Side-chain swaps in a minibinder against a bacterial Nudix hydrolase

The target was the bacterial Nudix hydrolase 1: MNHPKVGIGVLIFQDTKILLGQRIKSHGLSTWGPPGGHLEYGETFEECAIRETKEETGLVISNPTVIAVTNDVFKEEQKHYVSIFLRAKYPQGQMVENLEQDKVASWEWIDIDLLPENLFLPLKNLLQAKGRAFFTMSFDSEMNSITAS

The starting binder had 67 residues: MIYNSFEELPEELQEIVLELIRKYRESGSKGAIIYVFEFDGEEKIFIIDQKHVALVLGPNDSLVLKL

The two are predicted to dock like this:
């Protein structure tokens, strides 16, 4: 029995734009997706988001926050991911670099109202479930808390 | 079925979620753990780290909880 893998996607915002790269390797070939990758043993969601963002773009993000999870079946590639999305602000003064040129063609700032049609499946599923307004709303007031159990 | 908060979950599911959080905390793990469990005859996926739970209940039914 195959188990789904856990993926991390990091939605980095600069005003009304998010950072997307066109994938050129692995599942979701040619689609536009955020920085991210596999959750590794011993990592928290935040640690994975920070590591993957730095490895792929050189950006050092601070305090990324979990905002959503999607259940993503790539039928043609025969892969199944549970994708955990975190939100972060663009760290002012840092340049976006393409540090994994064999995996991503380029990184582009894309306005949330002008997203390409060929989005990476987990991001497409997130948009379908939550709508574009989800990407711009305040995070702190909308997260479900369980600390008062 | 789509749930938007912990309080909207059926009580039996709430109890499972709380038990899995307790189990994670007792494990001493610093990183994320994946628990798979059965509810109403279907497999559910529970992913937890020190700050959040990502709960997958179905194809279009998932929930993030802040600890």
């Amino acid at each position: 029995m195959n188990h789904p893998k856990v993926g991390i996607g990091v939605l980095i915002f600069q005003d009304t734009k998010i950072l997307l790269g066109q994938r050129i390797k692995s599942h979701g070939l040619s689609t536009w997706g955020p920085p991210g990758g596999h959750l590794e043993y011993g990592e928290t969601f935040e640690e994975c988001a920070i590591r993957e963002t730095k490895e792929e773009t050189g950006l050092v993000i601070s305090n990324p926050t979990v905002i959503a999870v999607t259940n993503d079946v790539f039928k043609e590639e025969q892969k199944h991911y549970v994708s955990i999305f975190l939100r972060a602000k663009y760290p002012q003064g840092q340049m976006v670099e393409n540090l994994e040129q064999d995996k991503v063609a380029s990184w582009e700032w894309i306005d949330i109202d002008l997203l390409p049609e060929n989005l990476f499946l987990p991001l497409k599923n997130l948009l379908q479930a939550k709508g574009r307004a989800f990407f711009t709303m305040s995070f702190d007031s909308e997260m479900n808390s369980i600390t008062a159990s | 079925m789509i749930y938007n908060s912990f309080e909207e979950l059926p009580e039996e599911l709430q109890e499972i979620v709380l038990e899995l959080i307790r189990k994670y905390r007792e494990s001493g793990s610093k990183g994320a753990i994946i628990y798979v469990f059965e509810f109403d005859g279907e497999e559910k996926i529970f992913i937890i780290d020190q700050k959040h739970v990502a709960l997958v209940l179905g194809p279009n039914d998932s929930l993030v909880l802040k600890l």

The site centred on a hydrophobic patch of the target, formed by the strand residues Val6, Val66, Val69, Val82 and Ile84 and the helix residue Phe45. The binder laid its own strands across this patch, with Ile47 and Ala54 in the middle, while its fourth strand paired with the target's tail at Asn144 and Ile146. All structures and outcomes here were computed, and none was checked by experiment. Each design was compared with the parent sequence, meaning the best one up to that point.

1. The first design combined H52N and K66R and was predicted to bind better. Asn52 rested against the target's Phe45 and Val66, as the histidine had. Arg66 kept the backbone pairing with the tail, and added a hydrogen bond to the backbone of target Val66 and a contact with Met143. Arginine's reach may have helped, but neither swap was tested alone. Both entered the parent sequence.

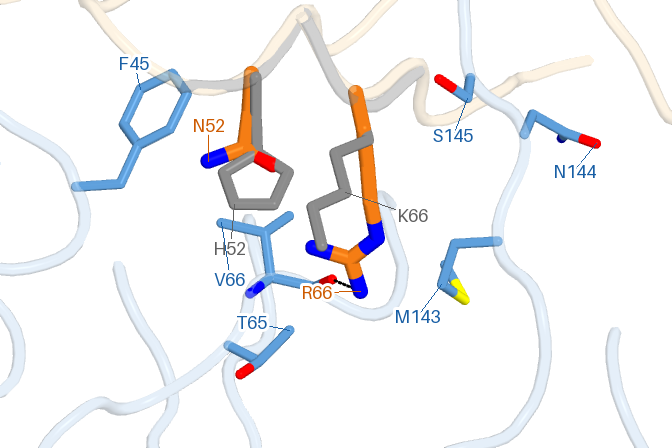
K66R and H52N, with old side chains in gray, new ones in orange, and target residues including Phe45, Val66 and Met143 in blue. These views use one predicted model apiece and draw its polar contacts as dashes; the text goes by what most predictions agree on, which may be fewer bonds.

2. With A54E, predicted binding was far weaker. Ala54, on the third strand, had nestled against the target's Val69 and Ile84, whereas the variant could not be placed reliably. Probably this snug, oily spot had neither room for glutamate nor a partner for its charge.

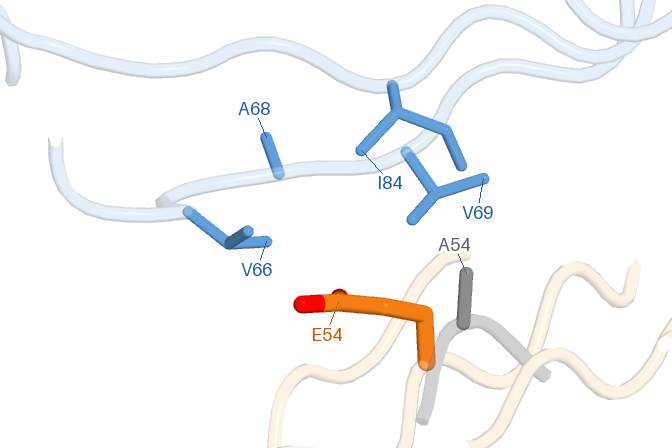
A54E beside target Val66, Ala68, Val69 and Ile84.

3. G31H and L65S together came out far behind in the prediction, with no dependable binding arrangement. The loop residue Gly31 had skimmed target residues Gly42 to Thr44, and Leu65 had leaned on target Ile146. Crowding the loop, losing the hydrophobic contact, or both could have been responsible.

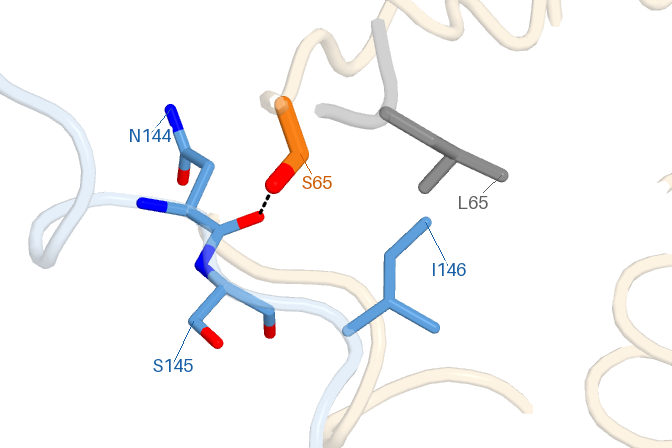
L65S near target Asn144, Ser145 and Ile146.

4. The swap D49N sent computed binding sharply down. On the second strand, Asp49 had fitted against the target's Thr44 and Phe45 and hydrogen-bonded to the Phe45 backbone. Asparagine is nearly the same shape, yet gave no trustworthy complex. Its amide may have been a poorer partner for the backbone exposed at the start of the target's helix.

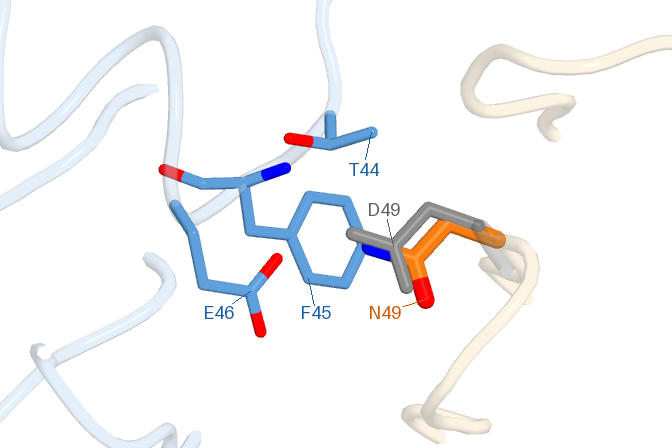
D49N next to target Thr44, Phe45 and Glu46.

5. For I34T with S62V, predicted binding was stronger. Thr34 only grazed target Val6, which the isoleucine had pressed against. Val62 gave up serine's hydrogen bond to the backbone of target Val69 and made a nonpolar contact with that residue. Elsewhere, the backbone of binder Pro59 gained a hydrogen bond to target Asn71, and binder Arg66 settled against target Asn144. Valine suits both a strand and a hydrophobic neighbour, though its share of the gain was not isolated. Both swaps were carried forward.

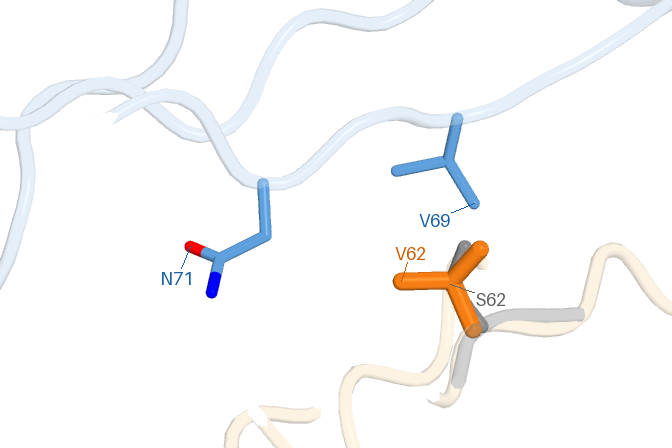
S62V with target Val69 and Asn71.

6. I47W was predicted to be severely damaging. Ile47 had sat among the target's Val6, Phe45, Val82 and Ile84, and with tryptophan the binder's position became uncertain. The large, rigid ring was presumably too bulky for a space that isoleucine already filled.

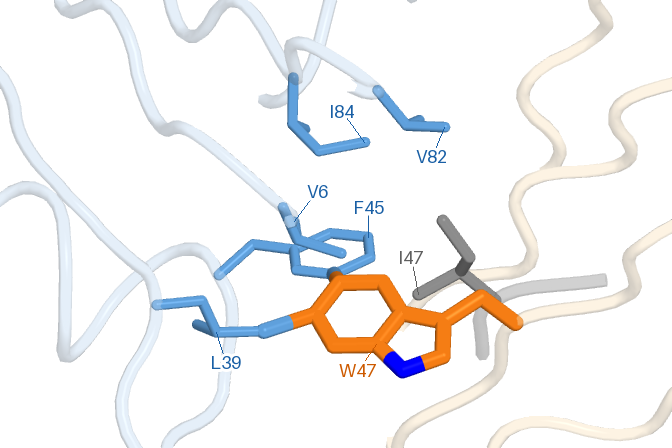
I47W among target Val6, Leu39, Phe45, Val82 and Ile84.

7. The swap V36Y sent computed binding up. On the first strand, tyrosine touched target His3 as valine had, perhaps offering the histidine ring a broader face. The binder's Glu43 also gained a hydrogen bond to His3, while its Arg66 eased away from target Asn144 but kept the backbone pairing. This design became the parent sequence.

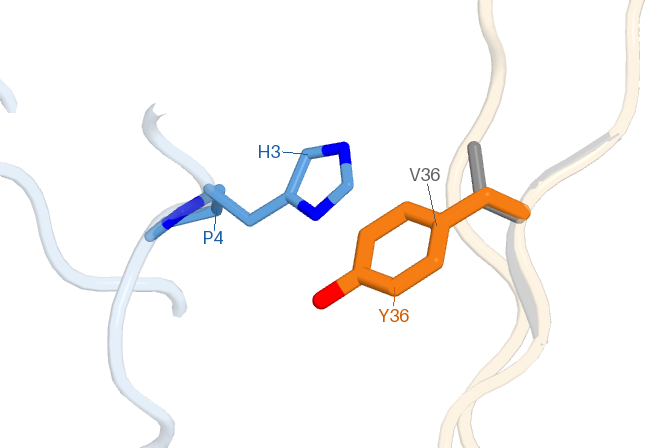
V36Y beside target His3 and Pro4.

8. S5N and N52V were predicted to be tolerated, without a gain, and were not kept. Binder position 5 still only brushed target Asn144. Val52 met the target's Phe45 and Val66 as asparagine had, while the binder's Ile47 and Ala54 lost contact with target Ile84.

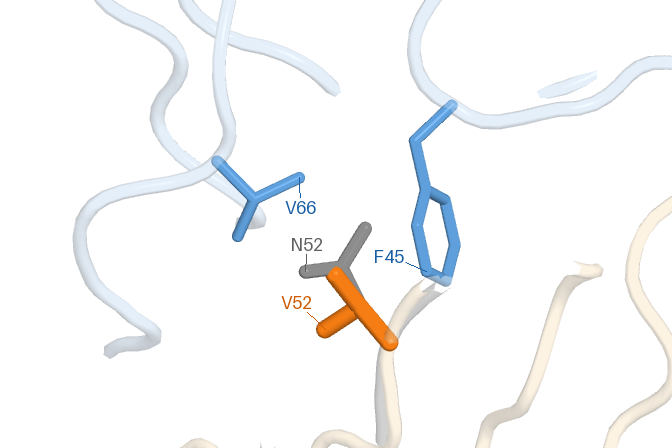
N52V facing target Phe45 and Val66.

9. The design with A32T and D49I was predicted to bind far worse, and no credible complex emerged. Ala32 had touched target Phe45 and shared a backbone hydrogen bond with target Glu43. Threonine may have crowded that spot, and isoleucine's side chain could not have replaced the hydrogen bond made by binder Asp49.

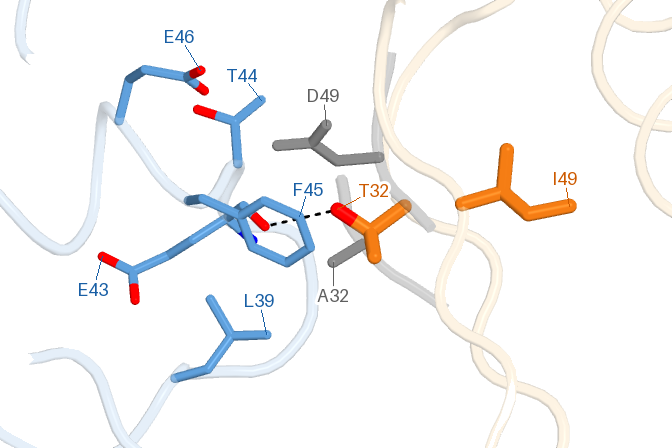
A32T and D49I around target Glu43, Thr44 and Phe45.

10. R25H with L67I left computed binding about level, so the parent sequence stayed. Position 25, on the binder's helix, had no lasting target contact in either form. At the binder's end, Ile67 made less contact with target Ile146 than leucine had, apparently at little cost.

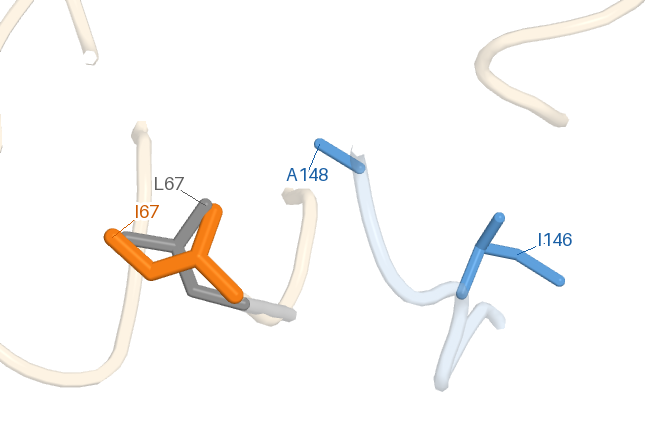
L67I near target Ile146 and Ala148.

11. Pairing E7K with D49P made predicted binding much weaker and left the binder without a reliable placement. Glu7 had scarcely reached target Ser145, so proline was the likelier cause. It would have removed the hydrogen bond to target Phe45 and could have distorted the binder's strand.

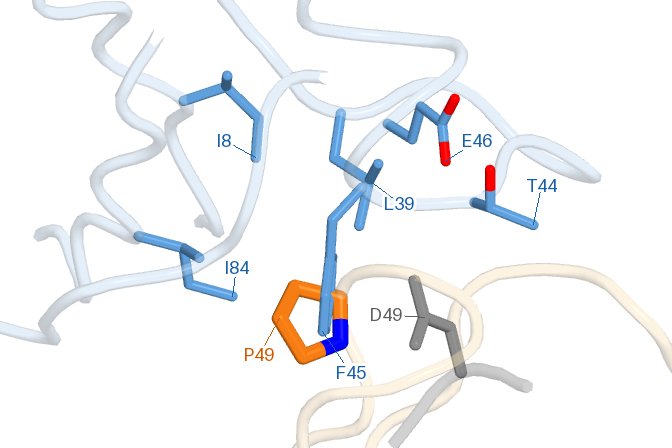
D49P laid onto the parent's pose, near target Thr44, Phe45 and Glu46.

12. N4M and D49H came out far behind in the prediction, with the new contacts unresolved. Asn4 had made only glancing contact with target Asn144. Suspicion therefore fell on the histidine, whose ring may not have fitted where aspartate had approached the target's backbone.

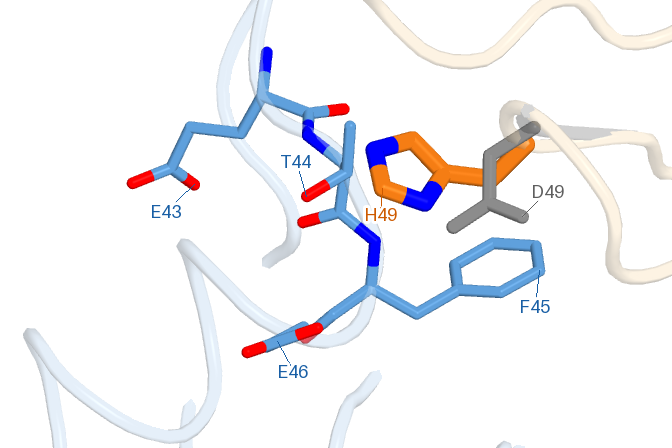
D49H laid onto the parent's pose, beside target Glu43, Thr44, Phe45 and Glu46.

13. With K30N and V56M, computed binding went down. Binder position 30 still skimmed target Thr44, and Met56 met the target's Asn71 and Val82 just as valine had. The contacts did not explain the loss, although a flexible methionine may suit a strand less well than a compact, branched valine.

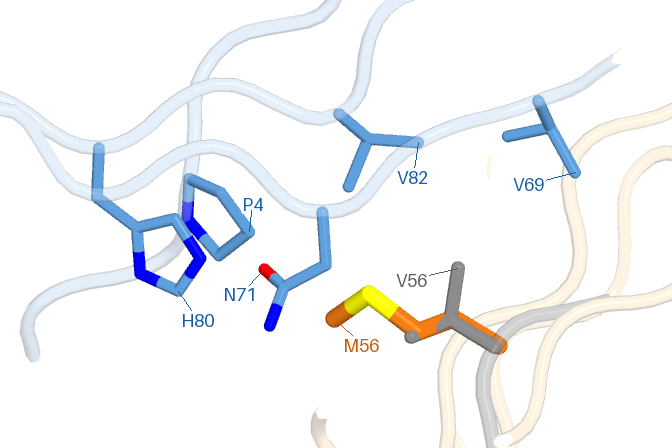
V56M with target residues including Asn71 and Val82.

14. E7L plus R66W was predicted to bind about as well as the parent sequence and was set aside. Leu7 lost a faint contact with target Ser145. Trp66 kept the backbone pairing and spread across the target's Thr65, Phe139 and Met143, but the extra surface brought no net benefit.

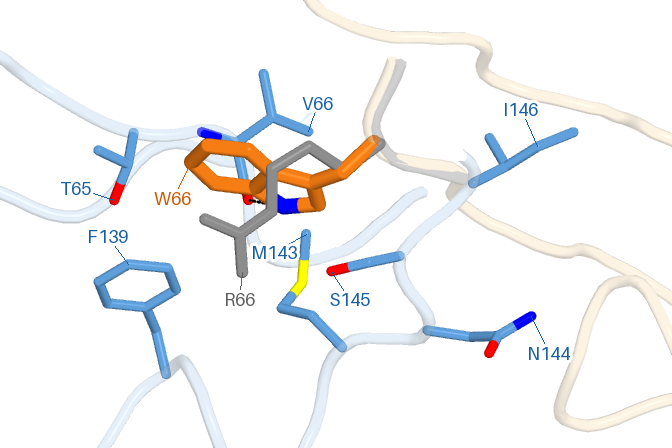
R66W among target Thr65, Phe139, Met143 and Asn144.

15. The combination of F6I and N52E was predicted to be damaging. Ile6 lost phenylalanine's contact with target Ile146, while Glu52 stayed against the target's Phe45 and Val66. Binder Val64 also slipped off target Val69, although binder Ile2 picked up target Ile67. Either the lost aromatic contact or a charge beside hydrophobic residues could have accounted for the decline.

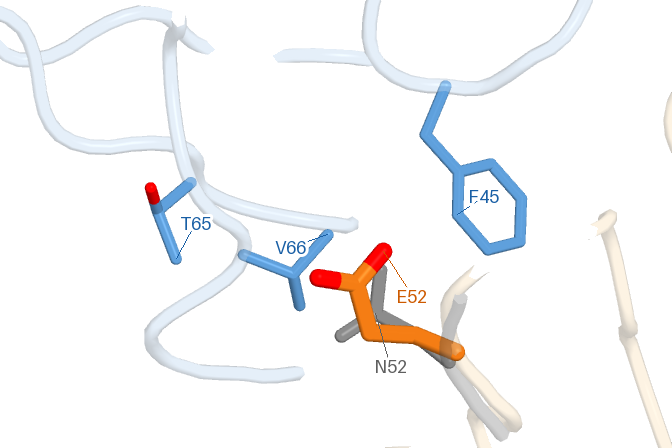
N52E next to target Phe45, Thr65 and Val66.

16. After V62Q and R66N, predicted binding was essentially unchanged, and neither swap was retained. Gln62 extended beyond target Val69 to Thr70 and Asn71. Asn66 traded target Met143 for Ser145 but preserved the backbone pairing, suggesting that this pairing mattered more than the side chain.

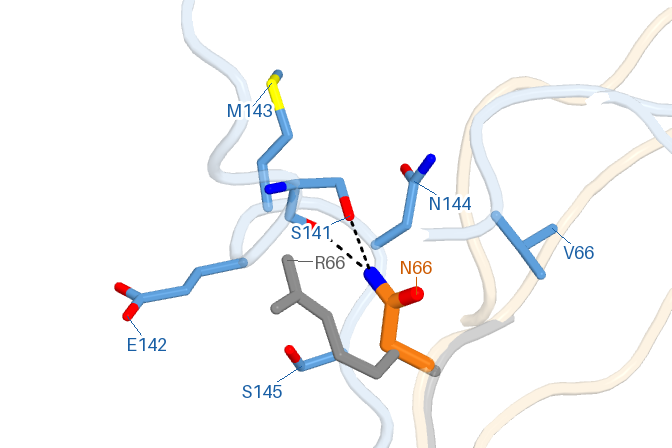
R66N alongside target Met143, Asn144 and Ser145.

17. D49S with R66K was predicted to be tolerated, though it did not displace the parent sequence. Ser49 kept the hydrogen bond to the backbone of target Phe45, and Lys66 kept arginine's contacts with the tail. Binder Asn52 lost touch with target Phe45, as did binder Ile47 and Ala54 with target Ile84. A negative charge at position 49 thus seemed dispensable when a small side chain could still make the hydrogen bond.

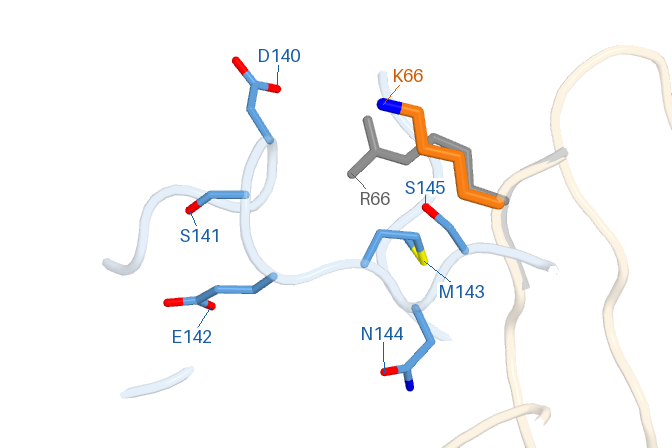
R66K by the target stretch from Asp140 to Ser145.

18. I48V and N52T came out level in the prediction and were not adopted. Binder position 48 remained at the fringe of target Phase45's side of the patch, and Thr52 kept asparagine's contacts with the target's Phe45 and Val66. These modest changes in shape apparently left the interface much as it was.

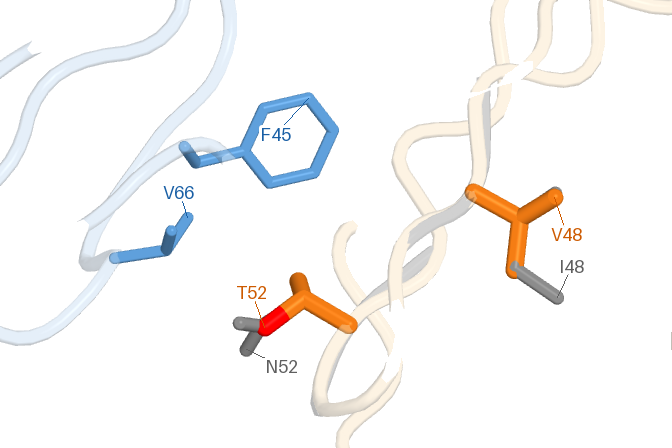
N52T and I48V near target Phe45 and Val66.

19. With I47W and V56Y, computed binding fell steeply, and no convincing complex was found. Two large rings replaced branched side chains that had both touched target Val82. Tryptophan at position 47 had been severely damaging alone in an earlier prediction, so the tyrosine's own effect could not be judged.

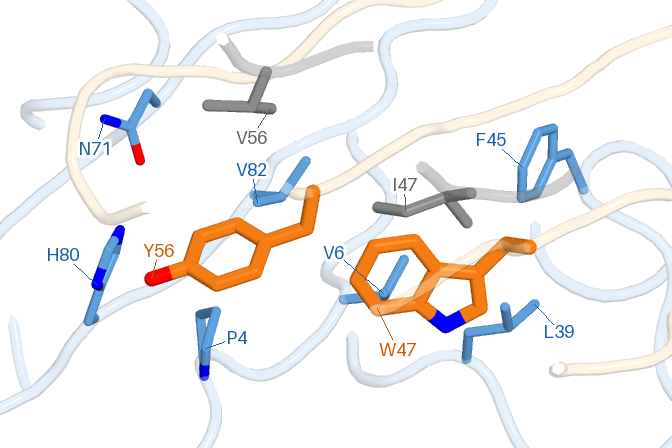
I47W and V56Y over target Val6, Phe45, Asn71 and Val82.

The best overall was design 7, which carried I34T, V36Y, H52N, S62V and K66R and was predicted to bind far better than the start, with a confidently modelled interface.

Its sequence was: MIYNSFEELPEELQEIVLELIRKYRESGSKGAITYYFEFDGEEKIFIIDQKNVALVLGPNDVLVLRL

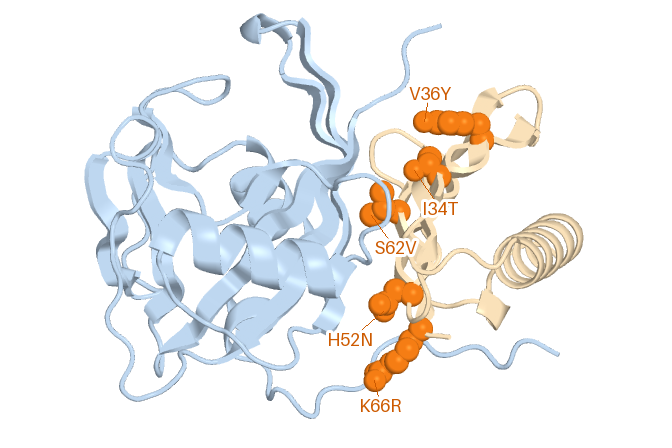
The final complex, with the target in pale blue, the binder in pale orange, and side chains that differ from the start as orange spheres.

Against this target, the predictions favored compact hydrophobic side chains over the central patch, supplied by the binder's Ile47, Ala54 and Val56. At position 49 they favored a short side chain hydrogen-bonded to the backbone of target Phe45, with aspartate or serine serving. At the edges, they favored Tyr36 against target His3 and a fourth strand paired with the target's tail. The binder's Val62 and Arg66 arrived in beneficial pairs of swaps, but both positions accepted alternatives, and position 52 took small neutral residues such as asparagine, valine or threonine.

The clearest things to avoid were tryptophan at binder position 47, glutamate at 54 and asparagine at 49. Evidence from paired swaps also argued, less directly, against isoleucine, proline or histidine at 49, larger residues at 31, 32 or 56, glutamate at 52, and giving up the contacts that the binder's Phe6 and Leu65 made with target Ile146.